Interviewer: A lone tryptophan lies on a strand of our target, a DUF4828 domain-containing protein from Secundilactobacillus, and a nanobody is modelled against the surface around it.

The target sequence is: MKNGQSFFRDFLPKQKHTKQSKKVSPIIFVGSWQLQLSDNARIHSLVIGPDLTVNIDHRTIPAQVESLTSDSLVLLDHYGYHITIQADNDVPVQLFDEADDVYYVISPVQDQ

The starting nanobody is: EVQLVESGGGVVQPGGSLRLSCAASGFTFSSYDMYWYRQAAGIERELIATITTDGMTAYVDSVKGRFTISRDNSENTMYLQMNSLRAEDTGLYYCARLSSNSRKPSYWGQGTLVTVSS

Computed backbone of the complex, before any changes:
Amino acid sequence: MKNGQSFFRDFLPKQKHTKQSKKVSPIIFVGSWQLQLSDNARIHSLVIGPDLTVNIDHRTIPAQVESLTSDSLVLLDHYGYHITIQADNDVPVQLFDEADDVYYVISPVQDQ
Amino acid sequence: EVQLVESGGGVVQPGGSLRLSCAASGFTFSSYDMYWYRQAAGIERELIATITTDGMTAYVDSVKGRFTISRDNSENTMYLQMNSLRAEDTGLYYCARLSSNSRKPSYWGQGTLVTVSS
């Protein structure tokens, strides 16, 4: 989302999203993955290291981890946009790129 | 066809060490991230360690500092060095490779049993 949004300051005083307090391991996100917009779209490489550094198409994304839960990893890039990686059944399945407002499908590296 | 065969399990005293091996065949081993899981009786299989194609490693907290995952791509073999073993490490240890088809389960070996007891 690049738009400045109008401030709809309605007080929802107690409801702010907090991260779960449980211990969370990054291990399910670590690995070598593929990104595509759709089944027939160009495949991009995605590598997530043990320190949760993210590399897309062999370039390190300059970002820091903002949150980590058992099924999501959120990075904040240097321009203030988020990259959100969602997991399902302990496998990453989707990446949302807020800067471009685009969802990618994540899959394991395919057999050749 | 993809095959994974674990070995090296056994009975060991608390504080002891074991080294597990996972022999891989039927695929280009060096092109895949590899995983170790374990399963204690009555509990779901737990992912405990991973090693990427370029050798980066990650561990769950319960084994970090005690277990070391490694791979030898020239031998198509992955290893798990387990030190400072505890009773709660008892279980069946599996190596795994993720399926490239998201609708198929991961590929698993038969497992190798580790028993930590006096």

How do they meet?

Designer: Every structure and outcome here is a computational prediction, and none comes from an assay. Numbering runs sequentially along each chain, without an antibody scheme.

The tryptophan, W33, and the target's P108 both touch L98 in the binder's CDR3, while neighbouring S100 rests against target Q110. In CDR1, Y32 hydrogen-bonds to target D111, and D33 to target S32. CDR2's T50 and A58, with framework residues L47 and V60, cover the target's hydrophobic I27, I28 and V30. Binder M56 lies over target G49 and P50.

Interviewer: What does Y32->N do in CDR1?

Designer: It is expected to reduce affinity. Tyrosine lies against target D111 and hydrogen-bonds to its side chain and backbone. Asparagine may be too short to cover that stretch, though the variant has no reliable pose to confirm it.

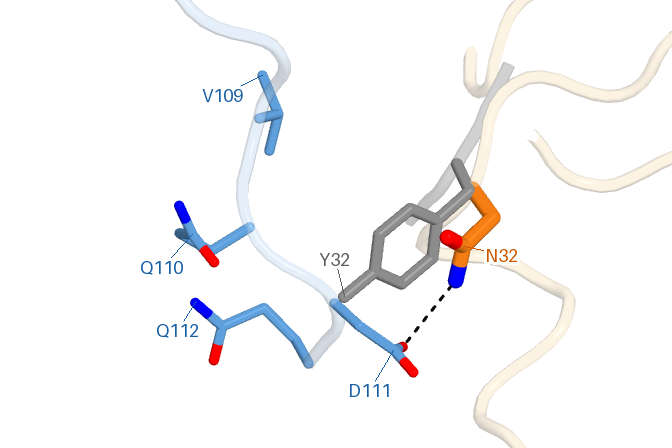
Y32->N is shown near target V109 to Q112, with the old side chain gray, the new one orange and target residues blue. Throughout, dashed lines are the polar contacts of just the one model drawn; the description keeps to bonds found in a majority of the models.

Interviewer: And Y32->K?

Designer: Predicted affinity is about unchanged, so the start remains the running best. The pose shifts, and lysine forms a salt bridge with target D111 and a hydrogen bond to the V109 backbone. These plausibly compensate for the tyrosine's contacts.

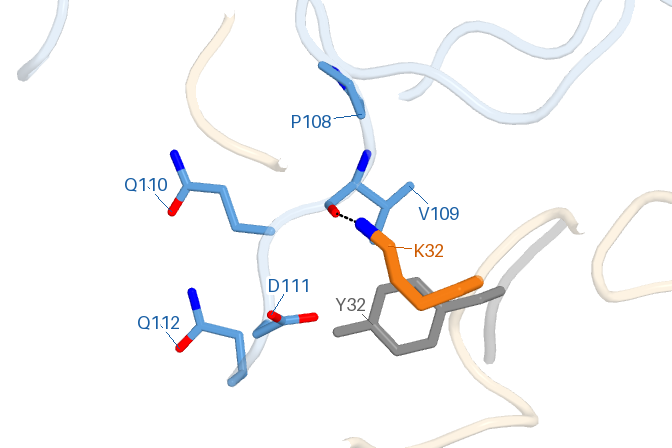
Y32->K is shown with target P108 to Q112.

Interviewer: What about T57->I in CDR2?

Designer: No real change in affinity is expected. Either side chain only grazes target P50. Binder M56 picks up a contact with target V47, without evident benefit.

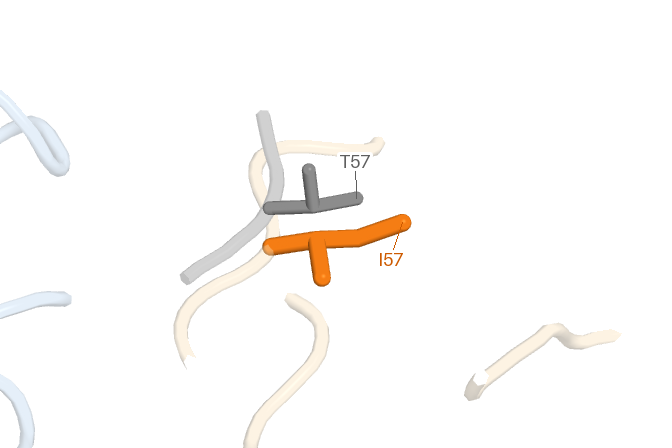
T57->I is shown with no target residue near enough to draw.

Interviewer: How does S100->P fare in CDR3?

Designer: It leaves predicted affinity much as it is. Proline rests against target Q110 just as serine does, so the loop seems to tolerate the rigid ring while gaining nothing.

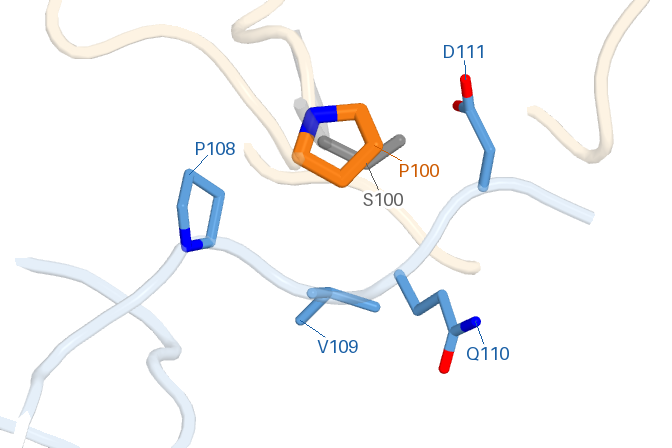
S100->P is shown with target P108 to D111.

Interviewer: And R97->Y, in the same loop?

Designer: Affinity is expected to hold steady. Arginine only brushes target D111 in this design, and tyrosine makes no lasting target contact, so there appears to be little to lose.

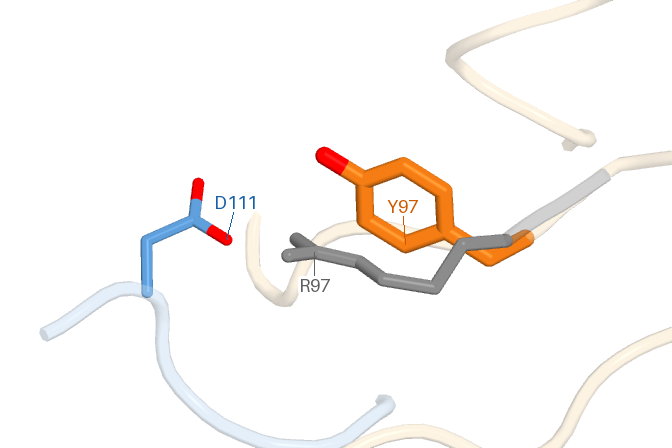
R97->Y is shown with target D111.

Interviewer: Back in CDR1, what about Y32->E?

Designer: That is expected to reduce affinity sharply. No dependable pose replaces the tyrosine's bonds to target D111. Repulsion between two carboxylates is a likely reason, consistent with lysine being tolerated here.

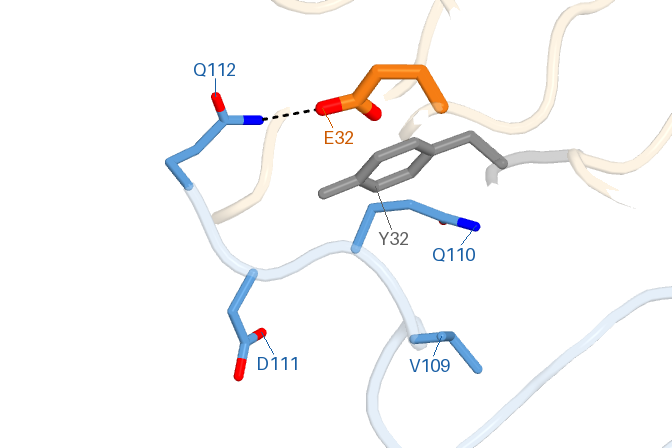
Y32->E is shown with target V109 to Q112.

Interviewer: What comes of S99->R in CDR3?

Designer: Predicted affinity stays level. Serine and arginine both merely skim target P108, so the added length and charge find no new partner.

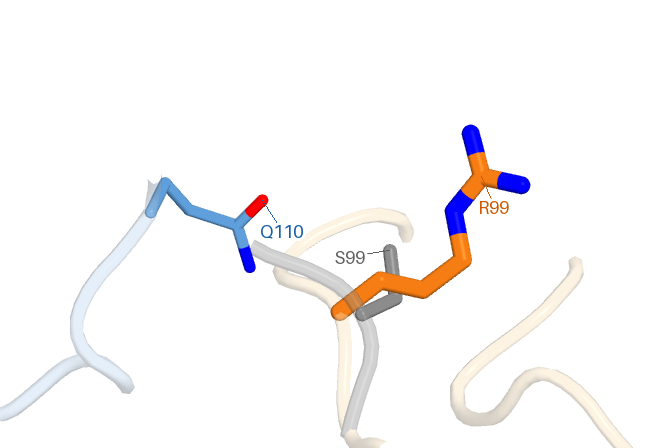
S99->R is shown with target Q110.

Interviewer: And Y35->F in CDR1?

Designer: This substitution is expected to reduce affinity. Tyrosine makes only faint contact with target V30 and W33, yet without its hydroxyl the binder's placement becomes uncertain. The contacts don't explain why.

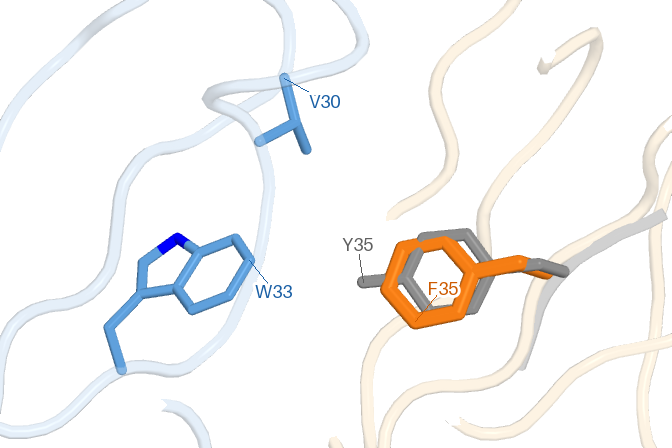
Y35->F is shown with target V30 and W33.

Interviewer: What about nearby D33->I?

Designer: A large reduction in affinity is expected. Aspartate fits against target G31 and S32, hydrogen-bonding to both the backbone and side chain of S32. An isoleucine side chain can make neither bond, which probably explains why the variant has no settled pose.

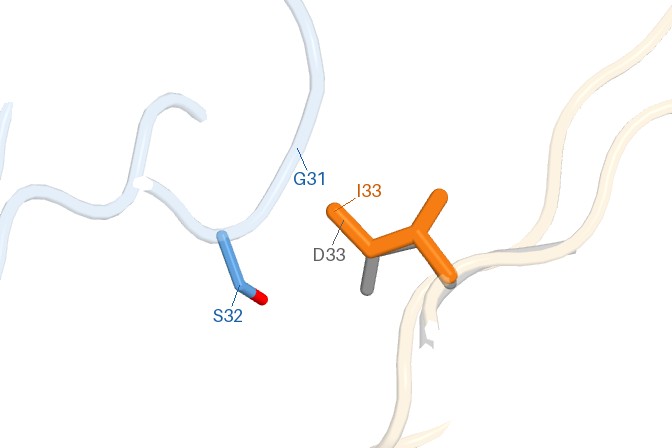
D33->I is shown with target G31 and S32.

Interviewer: How does S100->Y fare in CDR3?

Designer: It is expected to enhance affinity greatly, and this variant becomes the running best. Where serine touches only target Q110, tyrosine lies against S107, V109 and Q110 and hydrogen-bonds to Q110. Its broad ring seems to cover surface that serine and proline cannot reach. Meanwhile, binder Y32 moves its backbone partner from target D111 to Q110.

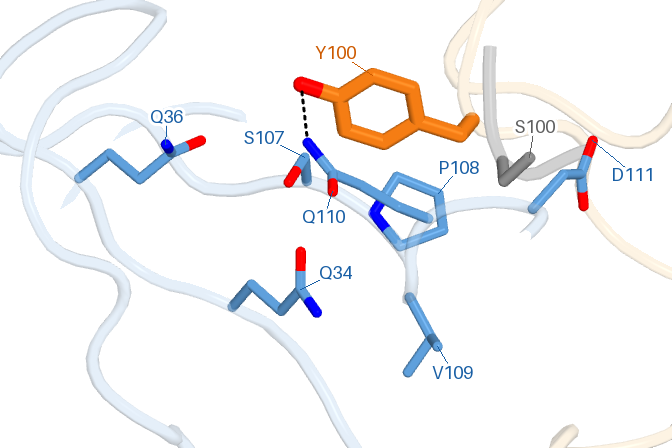
S100->Y is shown with target Q34, Q36 and S107 to D111.

Interviewer: With Y100 carried forward, what does T52->E do in CDR2?

Designer: It is expected to reduce affinity severely. Threonine sits against target G31, where the lack of a side chain allows a close approach. Glutamate yields no trustworthy pose, perhaps because a longer, charged group cannot fit there.

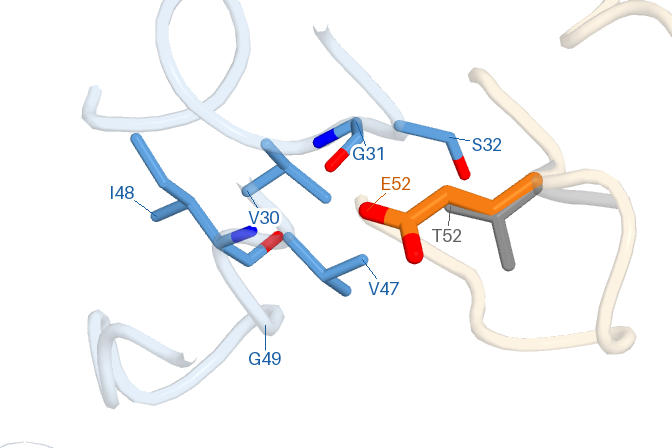
T52->E is shown with target V30 to S32 and V47 to G49.

Interviewer: And A58->I, also in CDR2?

Designer: Predicted affinity falls steeply. Alanine's methyl group meets target V30, while the isoleucine variant cannot be placed reliably. The patch is hydrophobic, but it may already be tightly filled.

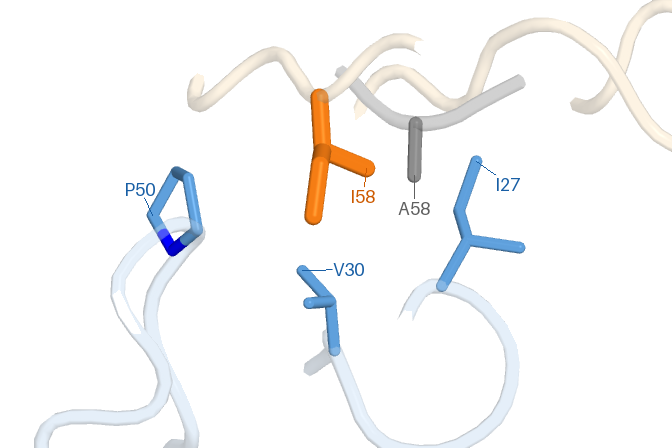
A58->I is shown with target I27, V30 and P50.

Interviewer: What about A58->V?

Designer: This too is expected to reduce affinity greatly. The fit against target V30 again gives way to an uncertain pose. Both replacements branch close to the backbone, so either bulk or branching could be responsible.

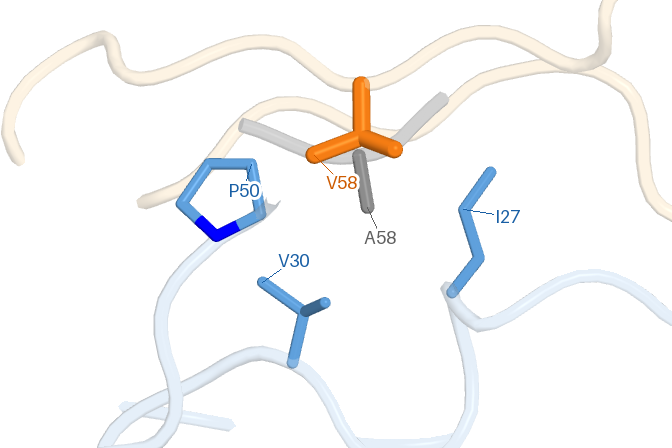
A58->V is shown with target I27, V30 and P50.

Interviewer: What happens with Y35->V in CDR1?

Designer: Affinity is expected to drop heavily. Tyrosine's contacts with target V30 and W33 are marginal, but valine leaves no clear pose. Together with the phenylalanine result, this suggests the whole tyrosine matters, possibly by supporting the binder's own surface.

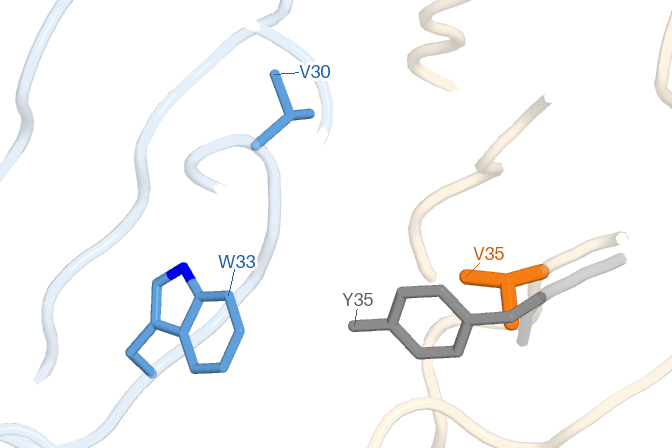
Y35->V is shown with target V30 and W33.

Interviewer: And Y32->H?

Designer: It is expected to enhance affinity, and H32 joins Y100 in the running best. Beforehand, tyrosine touches target V109 and hydrogen-bonds to D111 and the Q110 backbone. Histidine keeps only the V109 contact, so the contacts don't account for the gain. A compact ring may simply sit more comfortably, and those hydrogen bonds appear dispensable.

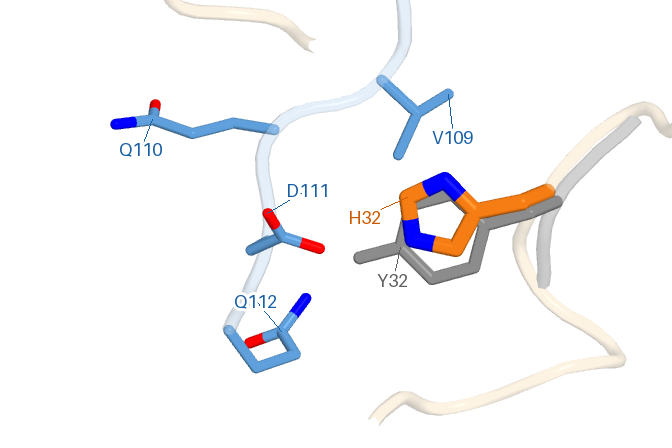
Y32->H is shown with target V109 to Q112.

Interviewer: From there, what does M56->V do in CDR2?

Designer: It is expected to reduce affinity markedly. Methionine's long, flexible chain lies across target G49 and P50. The valine variant has no convincing pose, perhaps because a short, branched chain cannot span that surface.

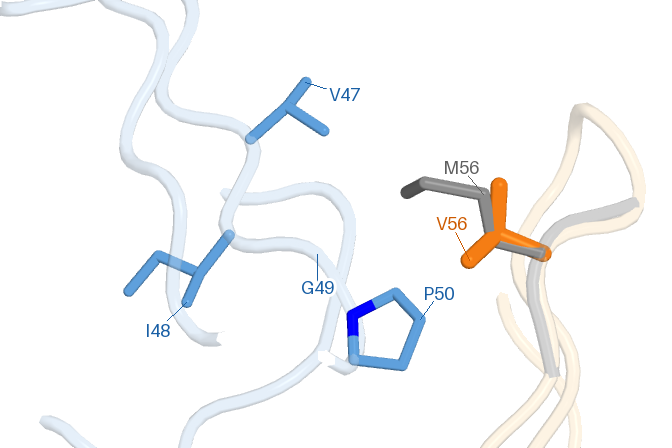
M56->V is shown with target V47 to P50.

Interviewer: What about Y100->S, restoring the starting residue?

Designer: A large loss of affinity is predicted. In the running best, tyrosine touches target S107 and Q110, while serine reaches only Q110. Binder H32 gains a hydrogen bond to target D111, and L98 a contact with target V91, but these apparently cannot make up for the ring.

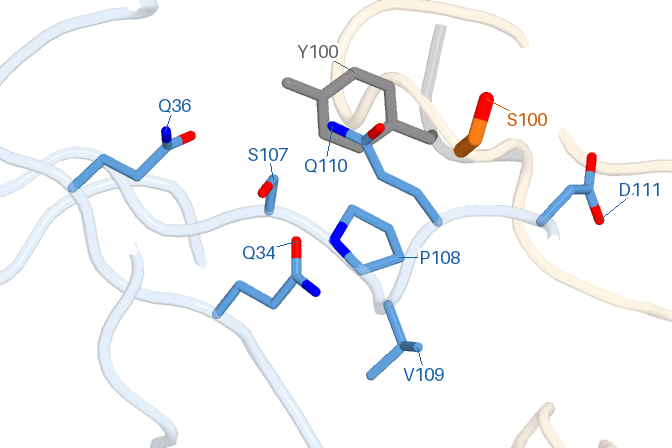
Y100->S is shown with target Q34, Q36 and S107 to D111.

Interviewer: And Y100->T?

Designer: It is likewise expected to reduce affinity strongly. Threonine keeps the contact with target Q110 and loses S107, while binder H32 again bonds to target D111. A small hydroxyl-bearing residue seems to lack the necessary reach.

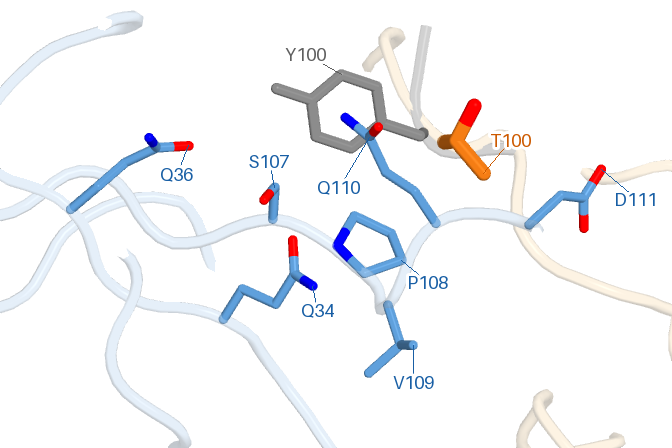
Y100->T is shown with target Q34, Q36 and S107 to D111.

Interviewer: Which design comes out best overall?

Designer: The one carrying Y32->H/S100->Y, which is expected to enhance affinity greatly over the start.

Its sequence is: EVQLVESGGGVVQPGGSLRLSCAASGFTFSSHDMYWYRQAAGIERELIATITTDGMTAYVDSVKGRFTISRDNSENTMYLQMNSLRAEDTGLYYCARLSYNSRKPSYWGQGTLVTVSS

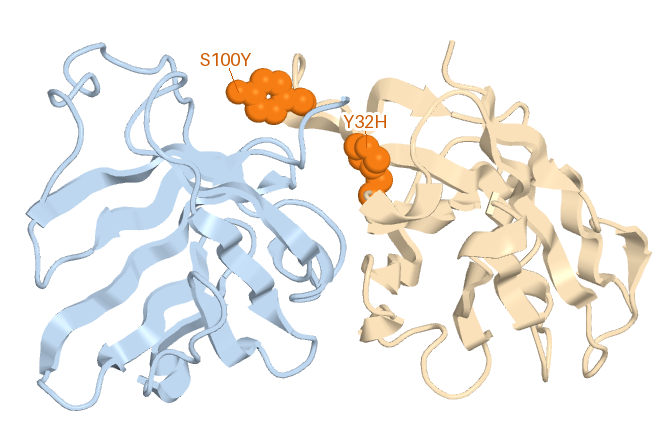
The whole complex is shown with the target pale blue, the binder pale orange and the Y32->H/S100->Y side chains as orange spheres.

Interviewer: So what does this target want from a binder?

Designer: The predictions favor tyrosine at binder position 100, spanning target S107 and Q110, and histidine at 32, against target V109. They favor keeping binder D33 for its hydrogen bonds to target S32, a compact T52 against G31, a tiny A58 against I27 and V30, and a long, flexible M56 over G49 and P50. Binder Y35 is preferred too, despite its light contact.

The confidently modelled final interface also has binder L98 on target W33 and P108, and binder L47, T50 and V60 around target I27. Binder R97 and R103 form salt bridges with target D111 and D39, respectively. Of these binder residues only R97 is varied, with no predicted effect in the starting design, so their individual importance is uncertain.

As for what to avoid, the predictions argue against glutamate at binder positions 32 and 52, asparagine at 32, isoleucine at 33, phenylalanine or valine at 35, valine at 56, branched bulk at 58, and small side chains at 100.